# Editing a two-helix minibinder against a Saponaria protein

The starting design was a 63-residue minibinder that laid two helices against an aminotransferase-like plant mobile domain-containing protein from Saponaria officinalis. All structures and binding outcomes here were computed, not measured.

Target: MSPRTRRQLATATAANSLVPLTVRRPTTYLRDKRGRQSTSNDNEEFKVPASPSKRPKRMPSEASGPDVIASIISSPSSPQKHPFPHHRVVTFGAVTRISPNLLFYVVQCLSNAQWKAIEEIGFGGVFWLRVNQIPMQLGYWLLSNYEPAKNCLILPGGKELHLRAVDVHATLGFPMGSKEVQLAKSLNDSDDFSRFYNAWRNQFPPTSGLVSTKTLVHHLVNQEDGGDLFKINWVVLVVSLLIQNTQKPNVNFQVLKSLMSVDEIPQYNWCEFVLTSLRTCQKSWVNTNKKRYVTGPLLFLMLVYVDRVVHETRYVDRDYFTLVGWTTSYLKAREKAEKSYGTFGIGSIEDTMTEVIDTSSPNTSEQQPSSSRSPQEIKV

Starting binder: SVEEALRRKIRKLKEYIEEAEELLEKGEKGELSKVDVILAKGSRRNSKFWVEVYRERLERYLR

The predicted pose of the binder on its target:
């Protein structure tokens, strides 16, 4: 075991305990949360050319600012006058409102008591999240080739990769209970919901608007307990940043309808909710000519694809859950390899990983594993 | 196998701890931002927590 080989690769991939980006930004980005609204992919600023590899500083300081560029883009002028590379325009049209960036940050700030609480409600798999940015050329291709009527990816040659709730569980480790996740239709969904919403809303500063994802993130990173309100806030954040949101950077308050009894959270089928959200997102995205933010679970679609479709070799050893081991750098490397090959989607299709039995059971002996007499114990 | 899966998780968590400790050495030399130091400290703390959780699971499985 060469420490230089593994540590250097790991350092290059996760040098800041964050998933590496192409360009490592200073932490001014996170300090700005104190008094400014700058942050991650769920911000309006992120709609303007989102590539972190090129800072447009010199262009804005020498030319019109980002607001002028956004105005020009929204103009009814012909979109084909001066074509940018097609995938770049498509990538901007595929910019996601759902992004792991803020969740990745929150994951690193939680206390041990909070991790115990997250594990109790069945969401402990999110600890392994090391992706803070989704490579959007591959992401655009995946969503474009997702068929919501069949719940499958259509691959070259007409091959179909079918997606089931068990595939979501194998990928993200979300609970797969028997209860259907319900969304409130409005703030006035019922008297019980309105009272619950108002009690939940009282955690945050009184404003005339909905709670923003930044407000929830700020609250969570300053919260130390793992109580019932923390558990609710955590699921709202996970839903808002990984599963389903809107075109605005507000939390998905509608999911609170399924959070009114905290003990029941793991009894819901959050995996089926991911699939429902993917179908809804894809339909809405196509109906807007792919020009709106992606608001569905693109991280799931990306991870299930890179795990089940092996392009030349595996970058990450398979694990249960698939999330374990994937980083932004590995996803970007996979995207680059497929682009260099000339098309996305070419690879060997493998089956979904089988779950390993959880050790929380005090006795797993119904399998009677013979390996308890390992050669090391004998050879000595 | 269950044992192999648990040992792999522990090994990966120890890698996270080692990476965080390397980052914190850079932070002591002033080579990281304050936020990157905070995030590295969080990663080390959380990974140490999960090592103990997985060790306890492994011990119960082997018993």
């Amino acid at each position: 075991m060469s420490p230089r080989t593994r540590r250097q690769l790991a350092t290059a991939t996760a040098a800041n305990s964050l998933v590496p980006l192409t360009v490592r930004r200073p932490t001014t980005y996170l300090r700005d949360k104190r008094g400014r609204q700058s942050t991650s992919n769920d911000n309006e600023e992120f709609k303007v050319p989102a590539s972190p590899s090129k800072r447009p500083k010199r262009m804005p300081s020498e030319a019109s600012g980002p607001d002028v560029i956004a105005s020009i883009i929204s103009s009814p002028s012909s979109p084909q006058k001066h074509p940018f590379p097609h995938h770049r325009v498509v990538t901007f049209g595929a910019v996601t409102r759902i992004s792991p960036n803020l969740l990745f940050y929150v994951v690193q700030c939680l206390s041990n008591a909070q991790w115990k609480a997250i594990e109790e409600i069945g969401f402990g798999g999110v600890f392994w999240l090391r992706v803070n940015q989704i490579p959007m050329q591959l992401g655009y291709w995946l969503l474009s080739n997702y068929e919501p009527a069949k719940n499958c990816l259509i691959l070259p040659g007409g091959k179909e990769l079918h997606l089931r709730a068990v595939d979501v569980h194998a990928t993200l480790g979300f609970p797969m209970g028997s209860k259907e996740v319900q969304l409130a239709k409005s703030l006035n969904d019922s008297d019980d919901f309105s009272r619950f919403y108002n009690a939940w809303r009282n955690q945050f500063p009184p404003t005339s608007g909905l709670v923003s994802t930044k407000t929830l993130v700020h609250h969570l990173v300053n919260q130390e307990d793992g109580g019932d309100l923390f558990k609710i806030n955590w699921v709202v954040l996970v839903v808002s940043l990984l599963i389903q949101n809107t075109q605005k950077p507000n939390v998905n308050f509608q999911v609170l309808k399924s959070l009114m009894s905290v003990d029941e959270i793991p009894q819901y089928n959050w995996c089926e909710f991911v699939l429902t959200s993917l179908r809804t997102c894809q339909k809405s995205w196509v109906n807007t000519n792919k020009k709106r933010y992606v608001t569905g679970p693109l991280l799931f679609l990306m991870l299930v694809y890179v795990d089940r479709v092996v392009h030349e070799t595996r970058y990450v050893d398979r694990d249960y859950f698939t999330l374990v081991g994937w980083t932004t750098s590995y996803l970007k490397a996979r995207e680059k390899a497929e682009k260099s090959y000339g098309t996305f989607g070419i690879g060997s299709i493998e089956d979904t990983m089988t779950e390993v039995i959880d050790t929380s059971s005090p006795n797993t002996s119904e399998q009677q594993p013979s390996s308890s007499r390992s050669p090391q114990e004998i050879k000595v | 196998s269950v044992e192999e899966a648990l040992r792999r998780k522990i090994r990966k968590l120890k890698e996270y701890i080692e990476e965080a400790e390397e980052l914190l050495e850079k932070g002591e030399k002033g080579e990281l931002s304050k936020v990157d130091v905070i995030l590295a400290k969080g990663s080390r703390r959380n990974s140490k927590f999960w090592v103990e959780v997985y060790r306890e699971r492994l011990e119960r499985y082997l018993r």

On binder helix 1, K9, K12, L13 and Y16 gathered around target W128, while R8 and K9 formed salt bridges with target D319. On helix 2, N46, F49 and W50 rested against target W115, and R57 paired with target E119. Each round edited the template, meaning the best design so far.

## Round 1: V35A and F49Y

The modelled interaction got weaker, and both edits were dropped. Binder F49 had touched target N112, W115 and K116, but tyrosine kept only N112 in a different pose. Its added hydroxyl may have suited that surface poorly, although V35A, without steady contacts, could also have mattered.

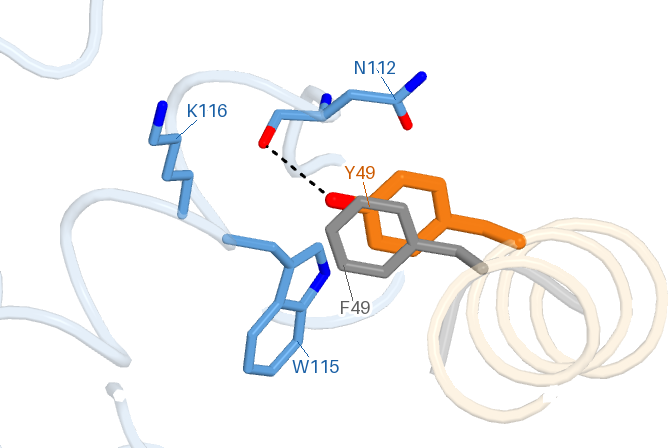
F49Y near target N112, W115 and K116, with the old side chain gray, the new one orange and target residues blue. These views use one predicted model apiece and draw its polar contacts as dashes; the text goes by what most predictions agree on, which may be fewer bonds.

## Round 2: E18L and L23F

This pair ranked lower, leaving the template unchanged. Neither binder position touched the target consistently before or after. The binder settled differently, but the contacts did not explain why.

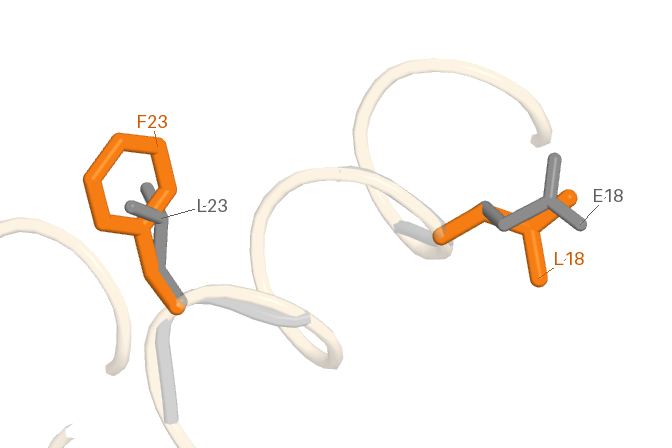
E18L and L23F, with the old binder overlaid on the new pose and no target residue close enough to draw.

## Round 3: K34E and W50H

The variant was predicted to bind more tightly and became the template. Binder H50 kept tryptophan's contacts with target W115 and F127 but stopped packing against E119. A smaller, more polar ring may have fitted better beside that acid. Position 34 made no steady contact, though its charge reversal could have contributed.

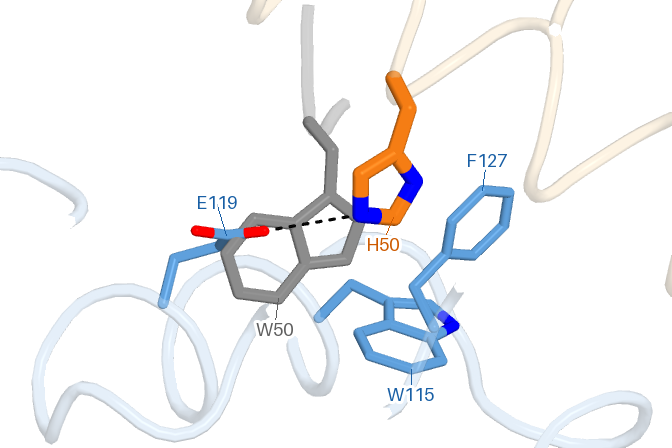
W50H beside target W115, E119 and F127.

## Round 4: K9Y and H50I

These edits gave what was expected to be a weaker binder, so neither stayed. Binder Y9 preserved the contact with target W128 and the hydrogen bond to the Y320 backbone, but a neutral ring could not maintain the D319 salt bridge. In the new pose, binder I50 kept target F127 and lost W115. Either loss could have hurt.

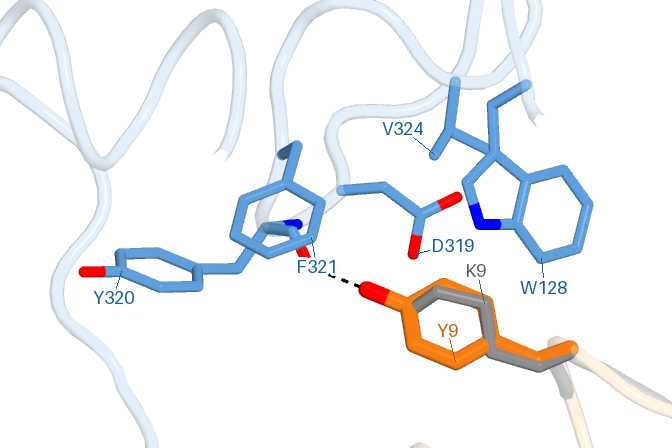
K9Y near target W128, D319 and Y320, with the old binder overlaid on the new pose.

## Round 5: V35T and Y54D

The design ranked lower and was set aside. Binder Y54 had leaned on target W128, which the short, charged aspartate only grazed, suggesting a cost in aromatic packing. Position 35 still lacked a steady partner, and binder R45 lost a hydrogen bond to the target Q108 backbone.

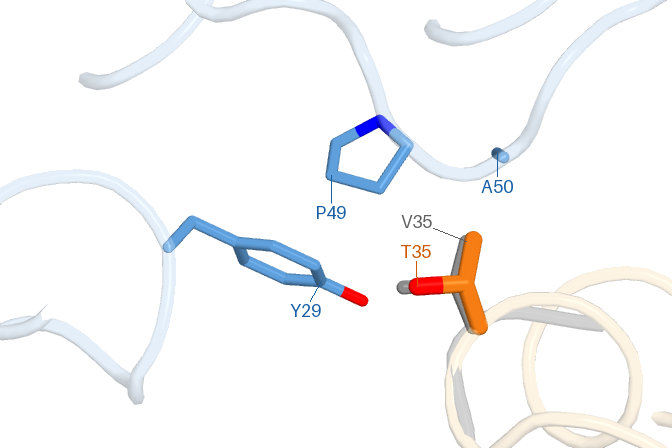
V35T with target Y29, P49 and A50, the old binder overlaid on the new pose.

## Round 6: L23I and D36V

Predicted binding weakened, and the template stood. The pose changed, yet neither binder position had lasting target contacts in either form, leaving the cause unclear.

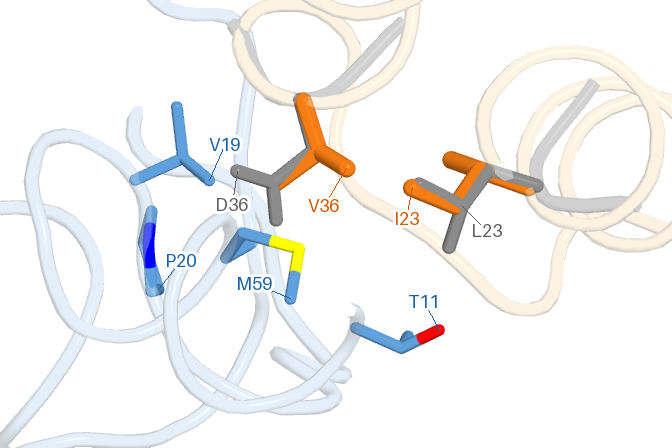
L23I and D36V with target T11, V19, P20 and M59, the old binder overlaid on the new pose.

## Round 7: L23F and R45I

The modelled interaction became far weaker, and the pair was discarded. Binder R45 had hydrogen-bonded to the target backbone at Q108 and L110. Isoleucine, whose side chain cannot donate such bonds, merely brushed target N112. Binder S43 also lost its backbone hydrogen bond to target Q108. These losses probably outweighed the new contact between binder F23 and target L30.

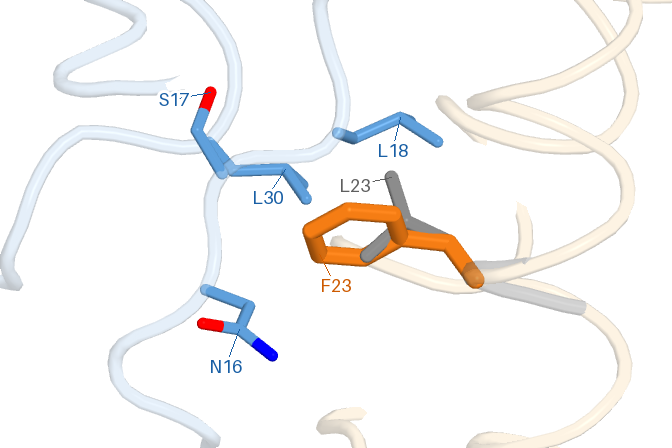
L23F with target N16, S17, L18 and L30, the old binder overlaid on the new pose.

## Round 8: Y16D and L23A

This variant ranked far lower and was not kept. Binder Y16 had lain against target W128 and R130, while L23 had no steady partner. The variant could not be placed reliably, so its contacts were unknown. Losing the ring plausibly hurt, and alanine may have reduced packing within the binder.

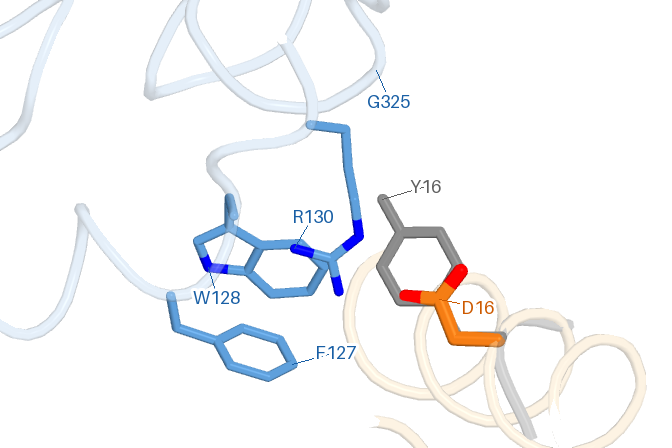
Y16D near target F127, W128 and R130, with the variant overlaid on the earlier pose.

## Round 9: R8F and D36G

The binder was predicted to bind more weakly, so the template stayed. Binder F8 still touched target D319 but lacked the charge for arginine's salt bridge. Position 36 made no steady contact either way, though glycine could have loosened helix 2.

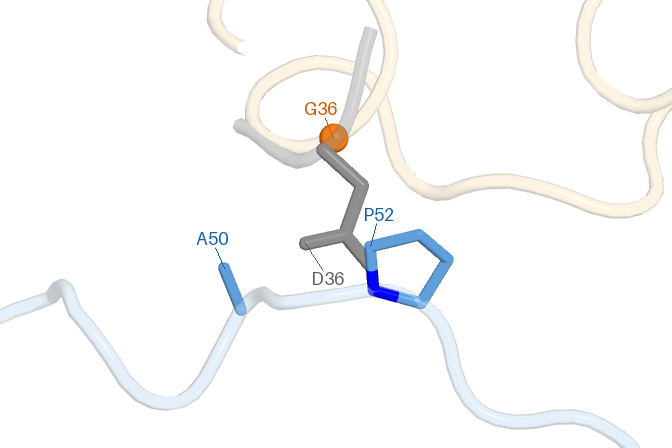
D36G with target A50 and P52, the old binder overlaid on the new pose.

## Round 10: K12I and S43R

The modelled interaction got stronger, and both edits entered the template. Binder I12 kept target W128 but let go of V324. Binder R43 hydrogen-bonded to target Q108, as serine's backbone had, despite lying near the like-charged target R130.

As the pose shifted, target R130 gained a hydrogen bond with binder Y16 and a salt bridge with binder E19, possibly offsetting that repulsion. Binder R45 traded its bond to target Q108 for packing against N112.

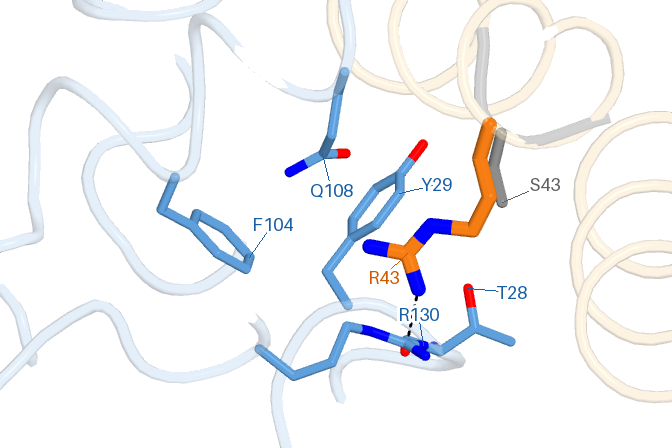
S43R near target Q108 and R130, with the old binder overlaid on the new pose.

## Round 11: V35T and R43K

The result was expected to be a weaker binder and was dropped. Binder K43 hardly reached target Q108, perhaps because lysine offers fewer hydrogen-bonding geometries than arginine. Target R130 lost both new bonds, and binder V2 slipped off target V356. Position 35 again had no steady contact.

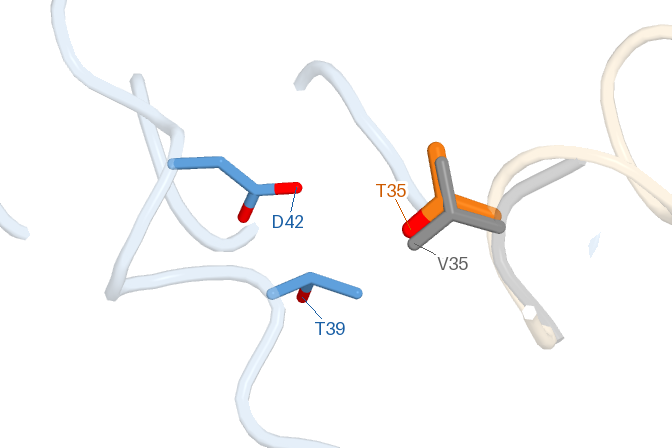
V35T with target T39 and D42, the old binder overlaid on the new pose.

## Round 12: L13I and N46K

This pair ranked higher and was carried forward. Binder I13 retained leucine's contacts with target F127 and W128. Binder K46 stayed against target W115, added packing with F127, and moved its hydrogen bond from the V107 backbone to that of F127.

Lysine's longer reach may have helped, though the edits were not tested separately. The gain came despite binder Y16 and R43 losing their hydrogen bonds and R45 leaving target N112.

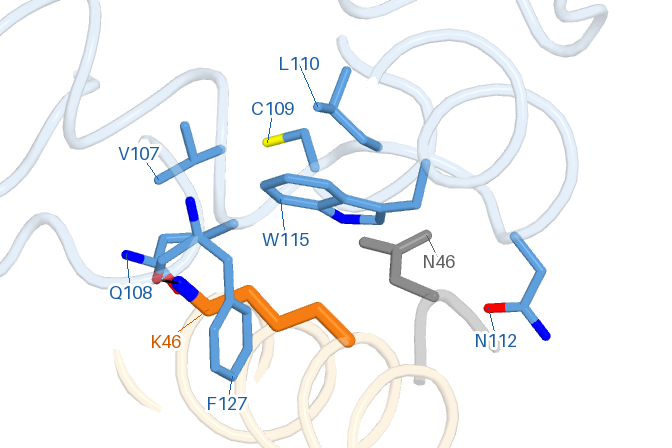
N46K among target V107, W115 and F127.

## Round 13: A5I and L6K

Predicted binding was essentially unchanged, and the template was retained. Binder A5 had nestled against target V356, which the bulkier isoleucine only skimmed. Position 6 made no steady contact in either form, and binder V2 lost target D358. This end of the interface appeared to tolerate some rearrangement.

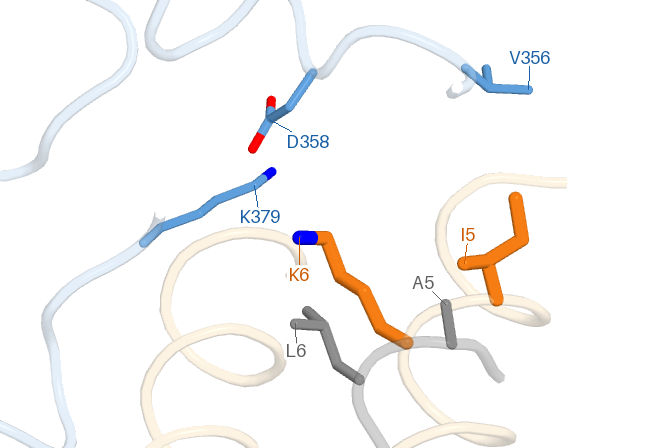
A5I and L6K with target V356, D358 and K379.

## The final design and what the target wants

The best design came from round 12, carrying K12I, L13I, K34E, S43R, N46K and W50H. It ranked far higher than the start, with a confidently predicted interface.

Final binder: SVEEALRRKIRIIKEYIEEAEELLEKGEKGELSEVDVILAKGRRRKSKFHVEVYRERLERYLR

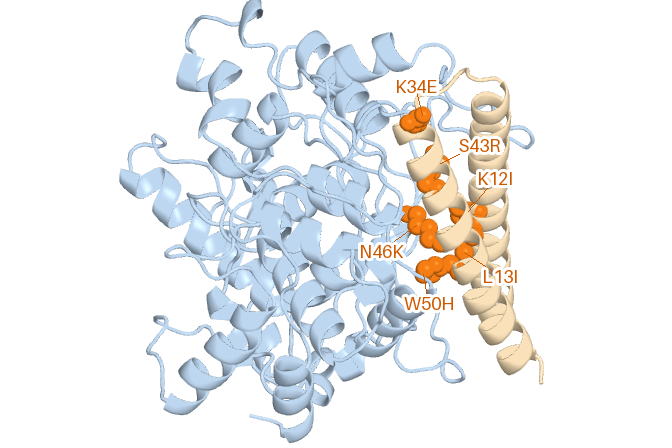
The final complex, with the target pale blue, the binder pale orange and changed side chains as orange spheres.

Because edits came in pairs, individual preferences remained inferences. The predictions favored covering target W115, F127 and W128 with aliphatic side chains at binder positions 12 and 13 and rings at Y16, F49, H50 and Y54.

Around that patch, they favored complementary charges: binder R8 and K9 for target D319, binder E19 for target R130, and binder R57 for target E119. Long, basic binder residues R43, R45 and K46 suited target Q108 and the backbones of L110 and F127, respectively.

The predictions argued against aspartate at binder positions 16 or 54, removing the positive charge at 8, 9 or 45, and the edits R43K, F49Y and H50I. Even positions without steady contacts called for care, since every variant that replaced binder L23, V35 or D36 ranked lower.